Researcher: The target is an HPr-rel-A system PqqD family peptide chaperone from Sphingomonadales.

Its sequence is: MNGQSDRVAAAGEPVWHGPGAGRLRLEPLDTLTIAYDRTSGQTHLLAPPLPELLDLLAAGPATGAALVARMAEQFDLGDQDVPSLVAERLAELTAMGLVERR

The starting binder is a nanobody: EVQLLESGGGEVQPGGSLRLSCAASGFTLSLYFMSWYRQAPGKQREWVSTISGEGNTYYAESVKGRFTISRDNAKNTLYLQMSSLRAEDTAVYYCAKGRSKKYPPKTEGAVDYWGQGTLVTVKP

A model of the two together, with the target as the first chain:
């Protein structure tokens, strides 16, 4: 079960994958984003930083550490504990079926 | 279709003032972090100022006290009021829409749409 993940095999670091192109229909709703998942037929409401993480994963799969680095590089996150924020939000996206780790 | 259209650039004497405008279409400007960037000839584009959806304003140290970012939500338009202009303010100024509704952009990676730019020239 590890064809594509062989490149990522360094030290068991999990690699996160977002939904494929065209899978989500996104619509703005004030400060939230409505996401319709064409695969499951489910509709989700995404609060920040869920859209931001999905946007980063649209550029390609990434480790949790890479996502932390990219969030902190691109955005002023203030005094947030960024590793914890990312970990918790990835768990949320997993529960929605929108990301997976391989 | 998101578009950002800057205007208001021109030539000005040192110590003068200009007001830049950025008309936005295809999105509600007040929901996003909106920024001004500038690029002098031969230099990297640099951040100038940002306004949040809540209306909080942020400035690069080089422009603090001289430039004021604002917006008109009814016109869906962003402004940059520039005063006490100096030769080093000569640049093409760009309007920028942030990707996030919550987090201020820190680098250009957090910008998803750019305007075409408007030239400001401060003459000796």
């Amino acid at each position: 079960m590890n064809g594509q993940s062989d490149r990522v095999a360094a030290a068991g670091e999990p690699v996160w994958h977002g939904p494929g192109a065209g899978r989500l229909r996104l619509e703005p709703l004030d400060t939230l984003t409505i996401a319709y998942d064409r695969t499951s037929g489910q509709t989700h409401l995404l609060a920040p930083p869920l859209p931001e993480l999905l946007d980063l994963l649209a550029a390609g799969p990434a480790t949790g550490a890479a996502l932390v680095a990219r969030m902190a590089e691109q955005f002023d996150l203030g005094d947030q504990d960024v590793p914890s924020l990312v970990a918790e939000r990835l768990a949320e996206l997993t529960a929605m079926g929108l990301v997976e780790r391989r | 279709e998101v578009q950002l259209l800057e205007s208001g650039g021109g030539e000005v004497q040192p110590g003068g003032s200009l007001r830049l405008s950025c008309a936005a279409s295809g999105f509600t400007l007040s929901l996003y972090f909106m920024s001004w960037y500038r690029q002098a000839p031969g230099k990297q584009r640099e951040w100038v100022s940002t306004i949040s959806g809540e209306g909080n304003t942020y400035y690069a140290e080089s422009v603090k006290g001289r430039f004021t970012i604002s917006r008109d939500n009814a016109k869906n338009t962003l402004y940059l009021q520039m005063s006490s202009l100096r030769a080093e303010d000569t640049a093409v100024y760009y309007c920028a829409k942030g990707r996030s509704k919550k987090y201020p952009p820190k680098t250009e990676g957090a910008v998803d749409y750019w305007g075409q730019g408007t030239l400001v020239t401060v003459k000796p």

How does it sit on the target?

Modeller: Every structure and binding change here is computed, not measured. Numbering runs sequentially along each chain, not by an antibody scheme.

The binder's CDR3 loop makes nearly all the contacts. Its R99 forms a salt bridge with target D55, S100 hydrogen-bonds to target E52, and K101 to the backbone of target D30 and L32. Binder Y103 lies against target P49, E52, F75 and L77, while binder P104, K106, T107 and A110 follow the target from A72 to D76, where a helix gives way to a loop. In CDR1, L31 rests on target D30.

Researcher: Does E to D at position 54 favour binding or disfavour it?

Modeller: Neither, the prediction suggests. This CDR2 position has no lasting contact with the target with either acidic side chain, so the starting design stays.

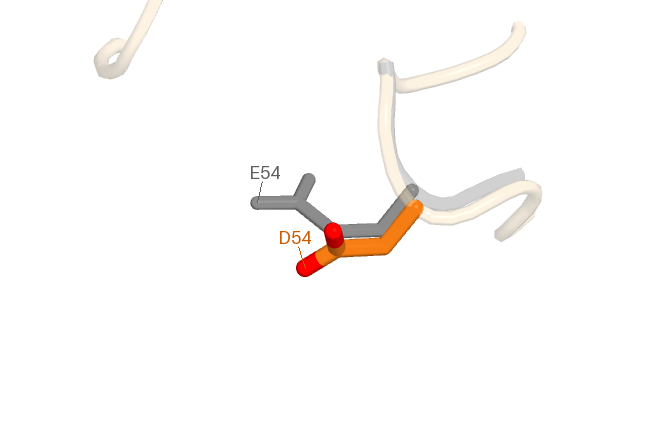
E to D at position 54, with the old side chain gray and the new one orange; target residues, blue in close-ups, are too distant to appear. Dashes in these pictures mark polar contacts in a single prediction; the text follows the consensus of the predictions, so the two can differ.

Researcher: Is the variant with G to N at position 109 stronger or weaker than the best design so far?

Modeller: It is predicted to be about on par. Asparagine settles against target Q74, which glycine only grazes, but the added contact brings no clear gain and is not kept.

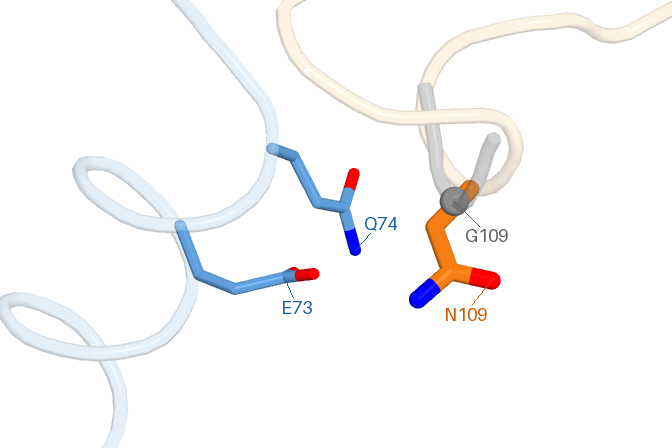
G to N at position 109, beside target E73 and Q74.

Researcher: Does S to L at position 100 make a better or a worse binder?

Modeller: A far worse one, as modelled. Serine hydrogen-bonds to target E52 and sits against target F75. Leucine lacks the hydroxyl and may be too bulky, though the variant has no reliable pose to check this against. Serine stays.

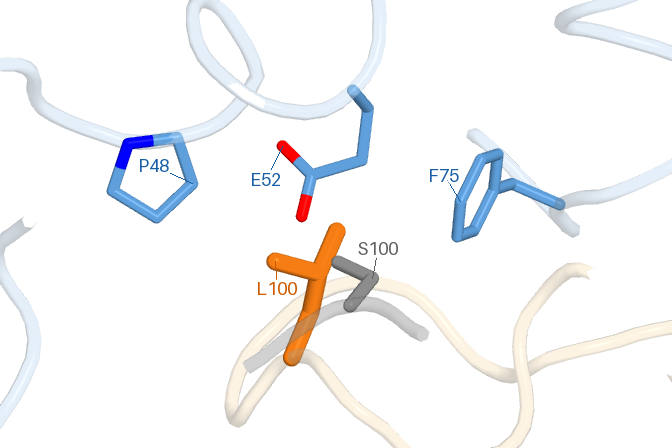
S to L at position 100, with target P48, E52 and F75.

Researcher: What follows from K to W at position 101, P to H at 105 and A to G at 110?

Modeller: Decline, by prediction. W101 trades lysine's bonds to the backbone of target D30 and L32 for one to that of T31, and leans on target P48. H105, like proline, scarcely reaches the target, and G110 gives up most of alanine's contact with target Q74 and F75. Either loss could matter, and all three mutations are dropped.

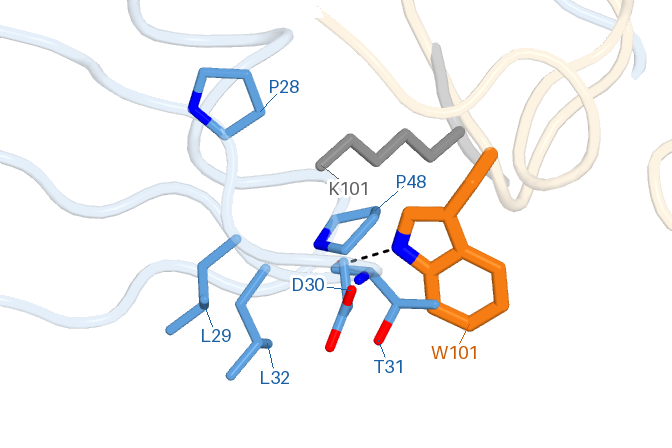
K to W at position 101, with target P28 through L32 and P48.

Researcher: Tighter or looser after P to L at position 104, T to S at 107 and G to N at 109?

Modeller: Tighter in the model, making this the best design so far. L104 keeps proline's backbone hydrogen bond with target D76. S107 loses threonine's backbone bond with target Q74 but bonds to both the backbone and side chain of target E73, and N109 also bonds to that glutamate. These polar contacts plausibly help, but no single mutation can be credited, and N109 alone makes no clear difference.

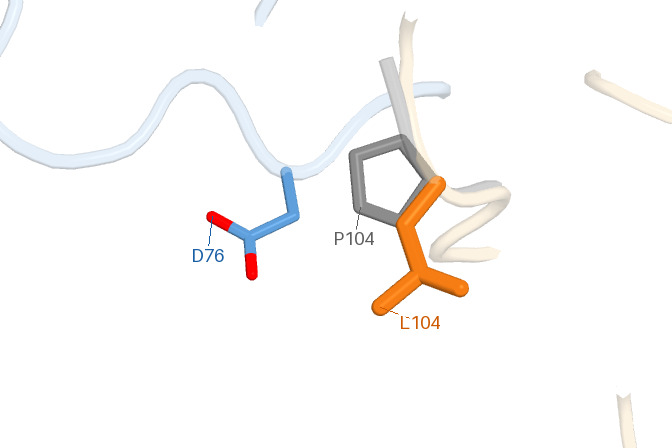
P to L at position 104, next to target D76.

Researcher: Is binding worse or better with K to G at position 102, Y to A at 103 and S to D at 107?

Modeller: Far worse in the prediction, so none is kept. With no dependable pose, I can only infer why. Alanine removes the ring lying against target P48, P49, E52, F75 and L77, aspartate brings a negative charge toward target E73, and glycine removes a side chain from beside target P48.

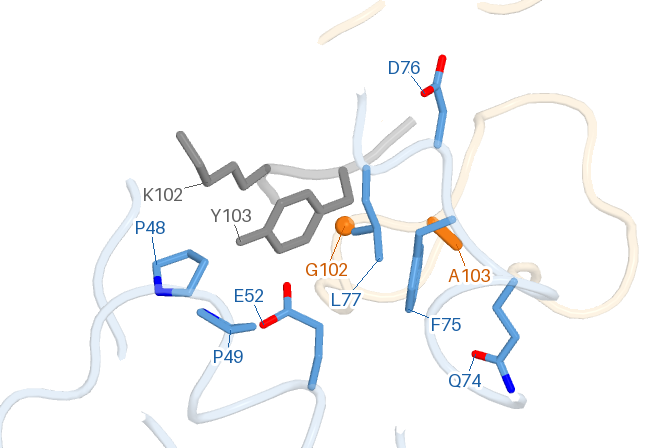
Y to A at position 103 and K to G at 102, laid onto the earlier pose near target P48, P49, E52, F75 and L77.

Researcher: Does P to S at position 105 favour or disfavour binding?

Modeller: It strongly disfavours predicted binding. Proline only brushes target Q74 and the variant cannot be placed with confidence, so contacts don't explain this. Proline's rigid ring may hold CDR3 in shape, and it stays.

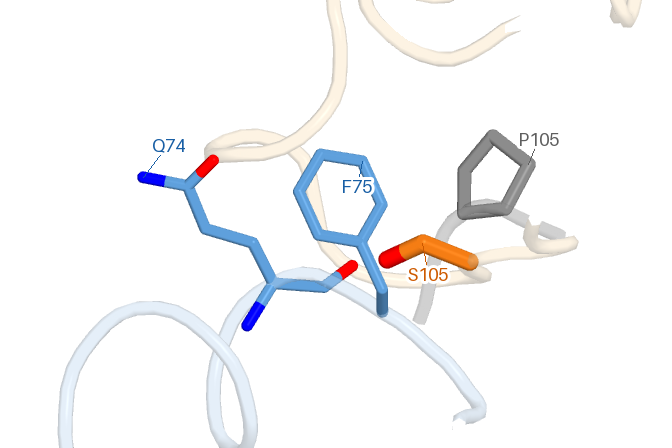
P to S at position 105, overlaid on the earlier pose with target Q74 and F75.

Researcher: Is the binder stronger or weaker with Y to K at position 32?

Modeller: Weaker, as computed, so tyrosine remains. Its light touch on target P28 disappears, and neighbouring binder L31 loses contact with target D30. The ring may help position CDR1.

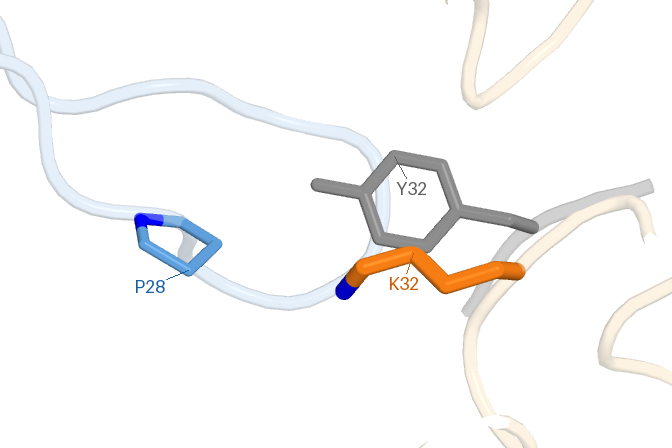
Y to K at position 32, near target P28.

Researcher: Does A to R at position 110 give a better or a worse binder?

Modeller: A much worse one is predicted, and alanine stays. Its methyl group fits against target Q74 and F75, where a long, charged arginine probably lacks room, although no trustworthy pose emerges to show it.

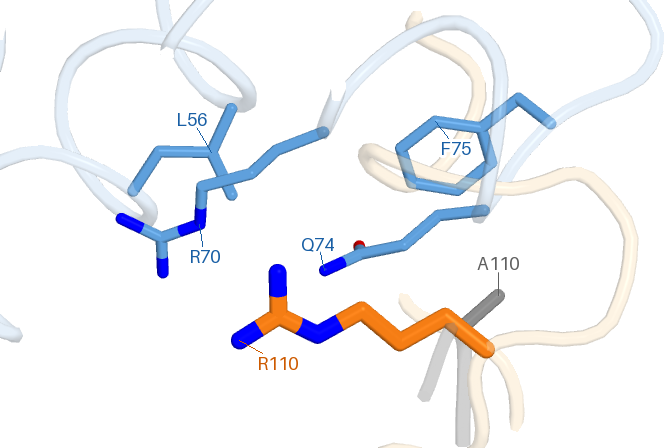
A to R at position 110, laid onto the earlier pose among target L56, R70, Q74 and F75.

Researcher: Give me a verdict on the effect of K to G at position 102 alone.

Modeller: Improvement, in the model, and this becomes the best design so far. Lysine rests on target P48, whereas glycine only skims P48 and E52, and binder L31 gains contact with target P28. The loops may settle better with glycine here. This also suggests that the earlier decline involving this mutation comes from its companions at 103 or 107.

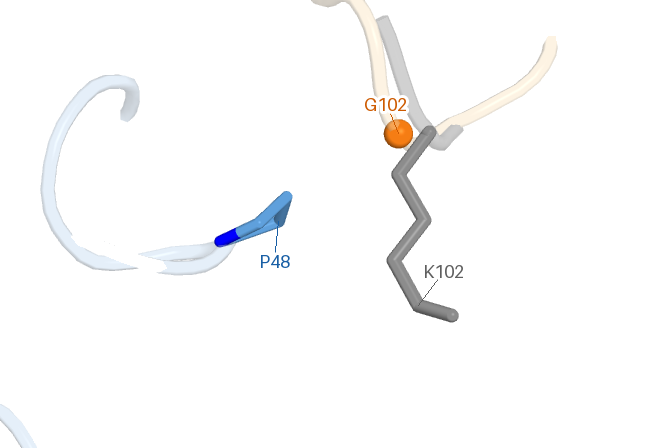
K to G at position 102, beside target P48.

Researcher: Tighter or looser with Y to F at position 103, S to N at 107 and N to L at 109?

Modeller: Far looser, by prediction, so this step is discarded. F103 keeps tyrosine's partners and adds target M71. N107 still bonds to the backbone of target E73, but neither it nor L109 bonds to that side chain. Losing these bonds is a plausible cause, though the missing tyrosine hydroxyl may also matter.

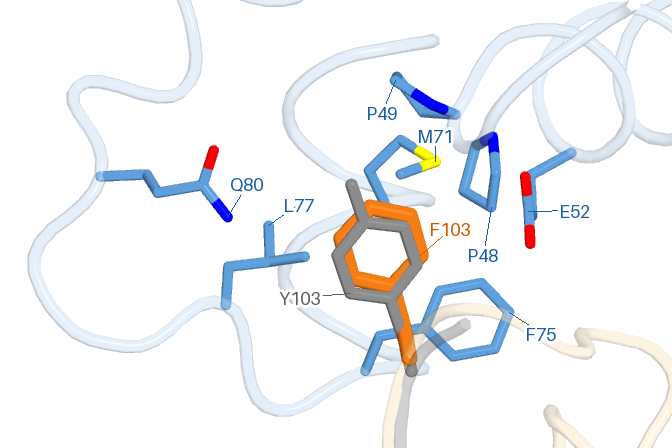
Y to F at position 103, among target P48, P49, E52, M71, F75 and L77.

Researcher: Is binding worse or better with K to R at position 101, G to W at 102 and K to V at 106?

Modeller: Neither; computed binding is about the same, and none is adopted. R101 keeps lysine's hydrogen bonds to target L32 and T33 and adds one to the backbone of D30. W102 lies against target T31 and P48. V106 keeps the backbone bond with target Q74 but loses the bond to A72, and binder L31 leaves target D30. Gains and losses may cancel.

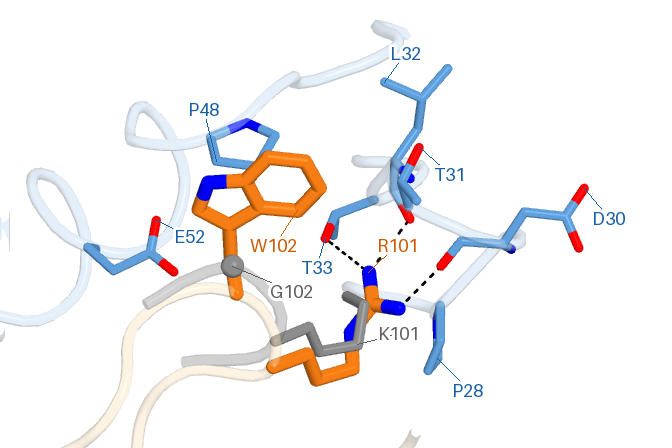
K to R at position 101 and G to W at 102, with target P28, D30 through T33 and P48.

Researcher: Do N to S at position 56 and V to Y at 111 favour binding or disfavour it?

Modeller: They favour it in the prediction, and both join the best design so far. Neither position, in CDR2 and CDR3 respectively, contacts the target consistently before or after. The contacts don't explain the gain, and either mutation could be responsible.

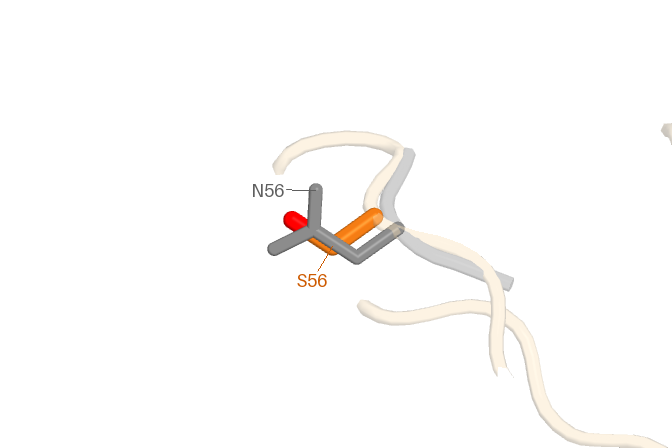
N to S at position 56, with no target residue close enough to draw.

Researcher: Stronger or weaker with S to T at position 100, Y to F at 103 and K to Q at 106?

Modeller: Much weaker, as modelled, so none carries forward. No pose is convincing. Threonine's extra methyl might crowd target E52 and F75, phenylalanine lacks tyrosine's hydroxyl, and glutamine might not replace lysine's bond to the backbone of target A72. These effects cannot be separated.

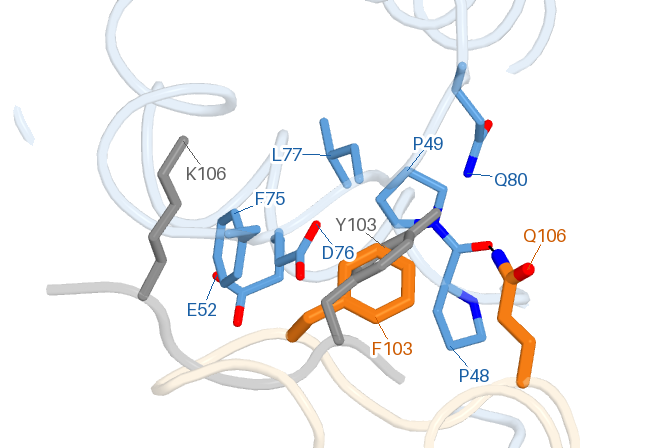
Y to F at position 103 and K to Q at 106, with target P48, P49, E52, F75, D76 and L77.

Researcher: Do Y to L at position 103 and A to S at 110 make the binder better or worse?

Modeller: Far worse, by computation, and both are dropped. L103 reaches the same target residues as tyrosine but may fill the space less well. S110 swaps alanine's packing against target Q74 and F75 for a bond to the Q74 backbone. Binder K101 also loses contact with target D30, and binder S107 its bond to the target E73 side chain.

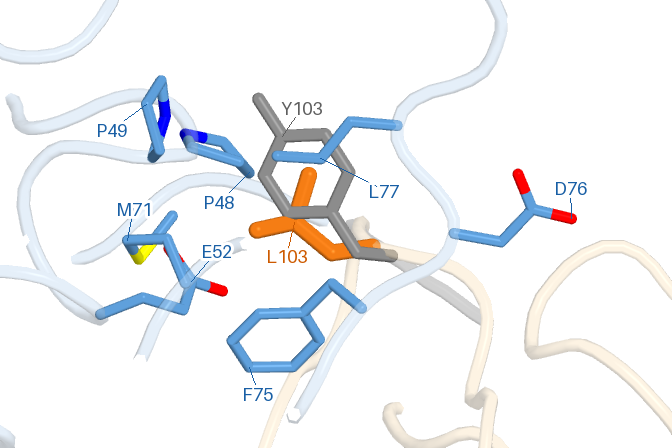
Y to L at position 103, surrounded by target P48, P49, E52, F75 and L77.

Researcher: A verdict on R to Y at position 99 with S to M at 100?

Modeller: Decline, predicted to be steep, so neither is kept. The pose is uncertain, but tyrosine cannot form arginine's salt bridge with target D55. Methionine, like leucine earlier, adds bulk and offers target E52 no hydroxyl.

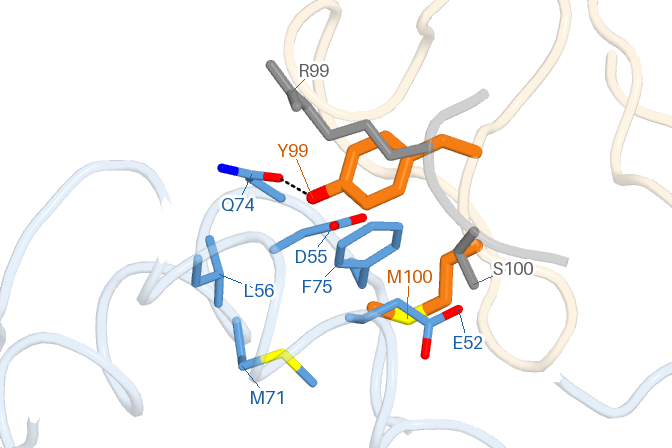
S to M at position 100 and R to Y at 99, with target E52, D55, L56 and F75.

Researcher: Tighter or looser after R to H at position 99, Y to F at 103 and L to T at 104?

Modeller: Far looser in the model, leaving the best design so far unchanged. There is no reliable pose, but the shorter, mostly uncharged histidine is unlikely to keep the salt bridge with target D55. Losing the hydroxyl at 103, or placing threonine against target D76, could also contribute.

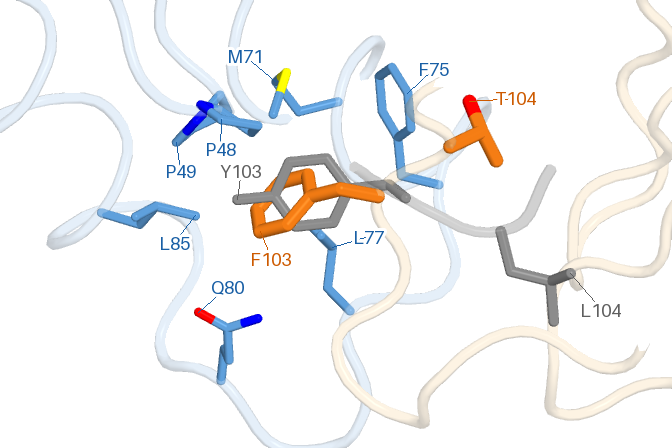
Y to F at position 103 and L to T at 104, with target P48, P49, M71, F75 and L77.

Researcher: Which design is best overall?

Modeller: The one carrying S56, G102, L104, S107, N109 and Y111. It is predicted to bind far better than the start, with a confidently modelled interface.

Its sequence is: EVQLLESGGGEVQPGGSLRLSCAASGFTLSLYFMSWYRQAPGKQREWVSTISGEGSTYYAESVKGRFTISRDNAKNTLYLQMSSLRAEDTAVYYCAKGRSKGYLPKSENAYDYWGQGTLVTVKP

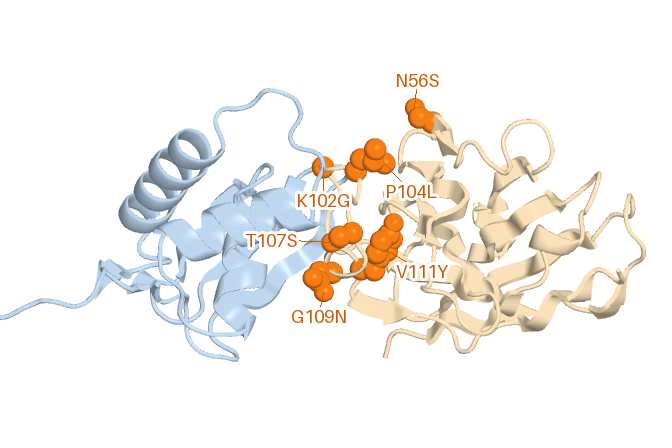
The whole final complex, with the target pale blue, the binder pale orange and side chains that differ from the start as orange spheres.

Researcher: What does this target want from a binder?

Modeller: The predictions favour a CDR3 that supplies partners for the target's acidic residues: positively charged R99 for D55, small hydroxyl-bearing S100 for E52, and polar S107 and N109 for E73. They favour tyrosine at 103 against the largely nonpolar patch of target P48, P49, F75 and L77. Every variant replacing it fares far worse, though always with other mutations present.

Binder K101, or possibly arginine, bonds to the target strand at L32 and T33, while the binder backbone at 104 and 106 pairs with target D76 and Q74. Glycine is favoured over lysine at 102, proline suits 105, alanine suits 110 and tyrosine suits 32. The predictions argue against bulk at 100 or 110, against giving up the bonds to target D55 and E73, and against assuming that a residue with little contact is free to change.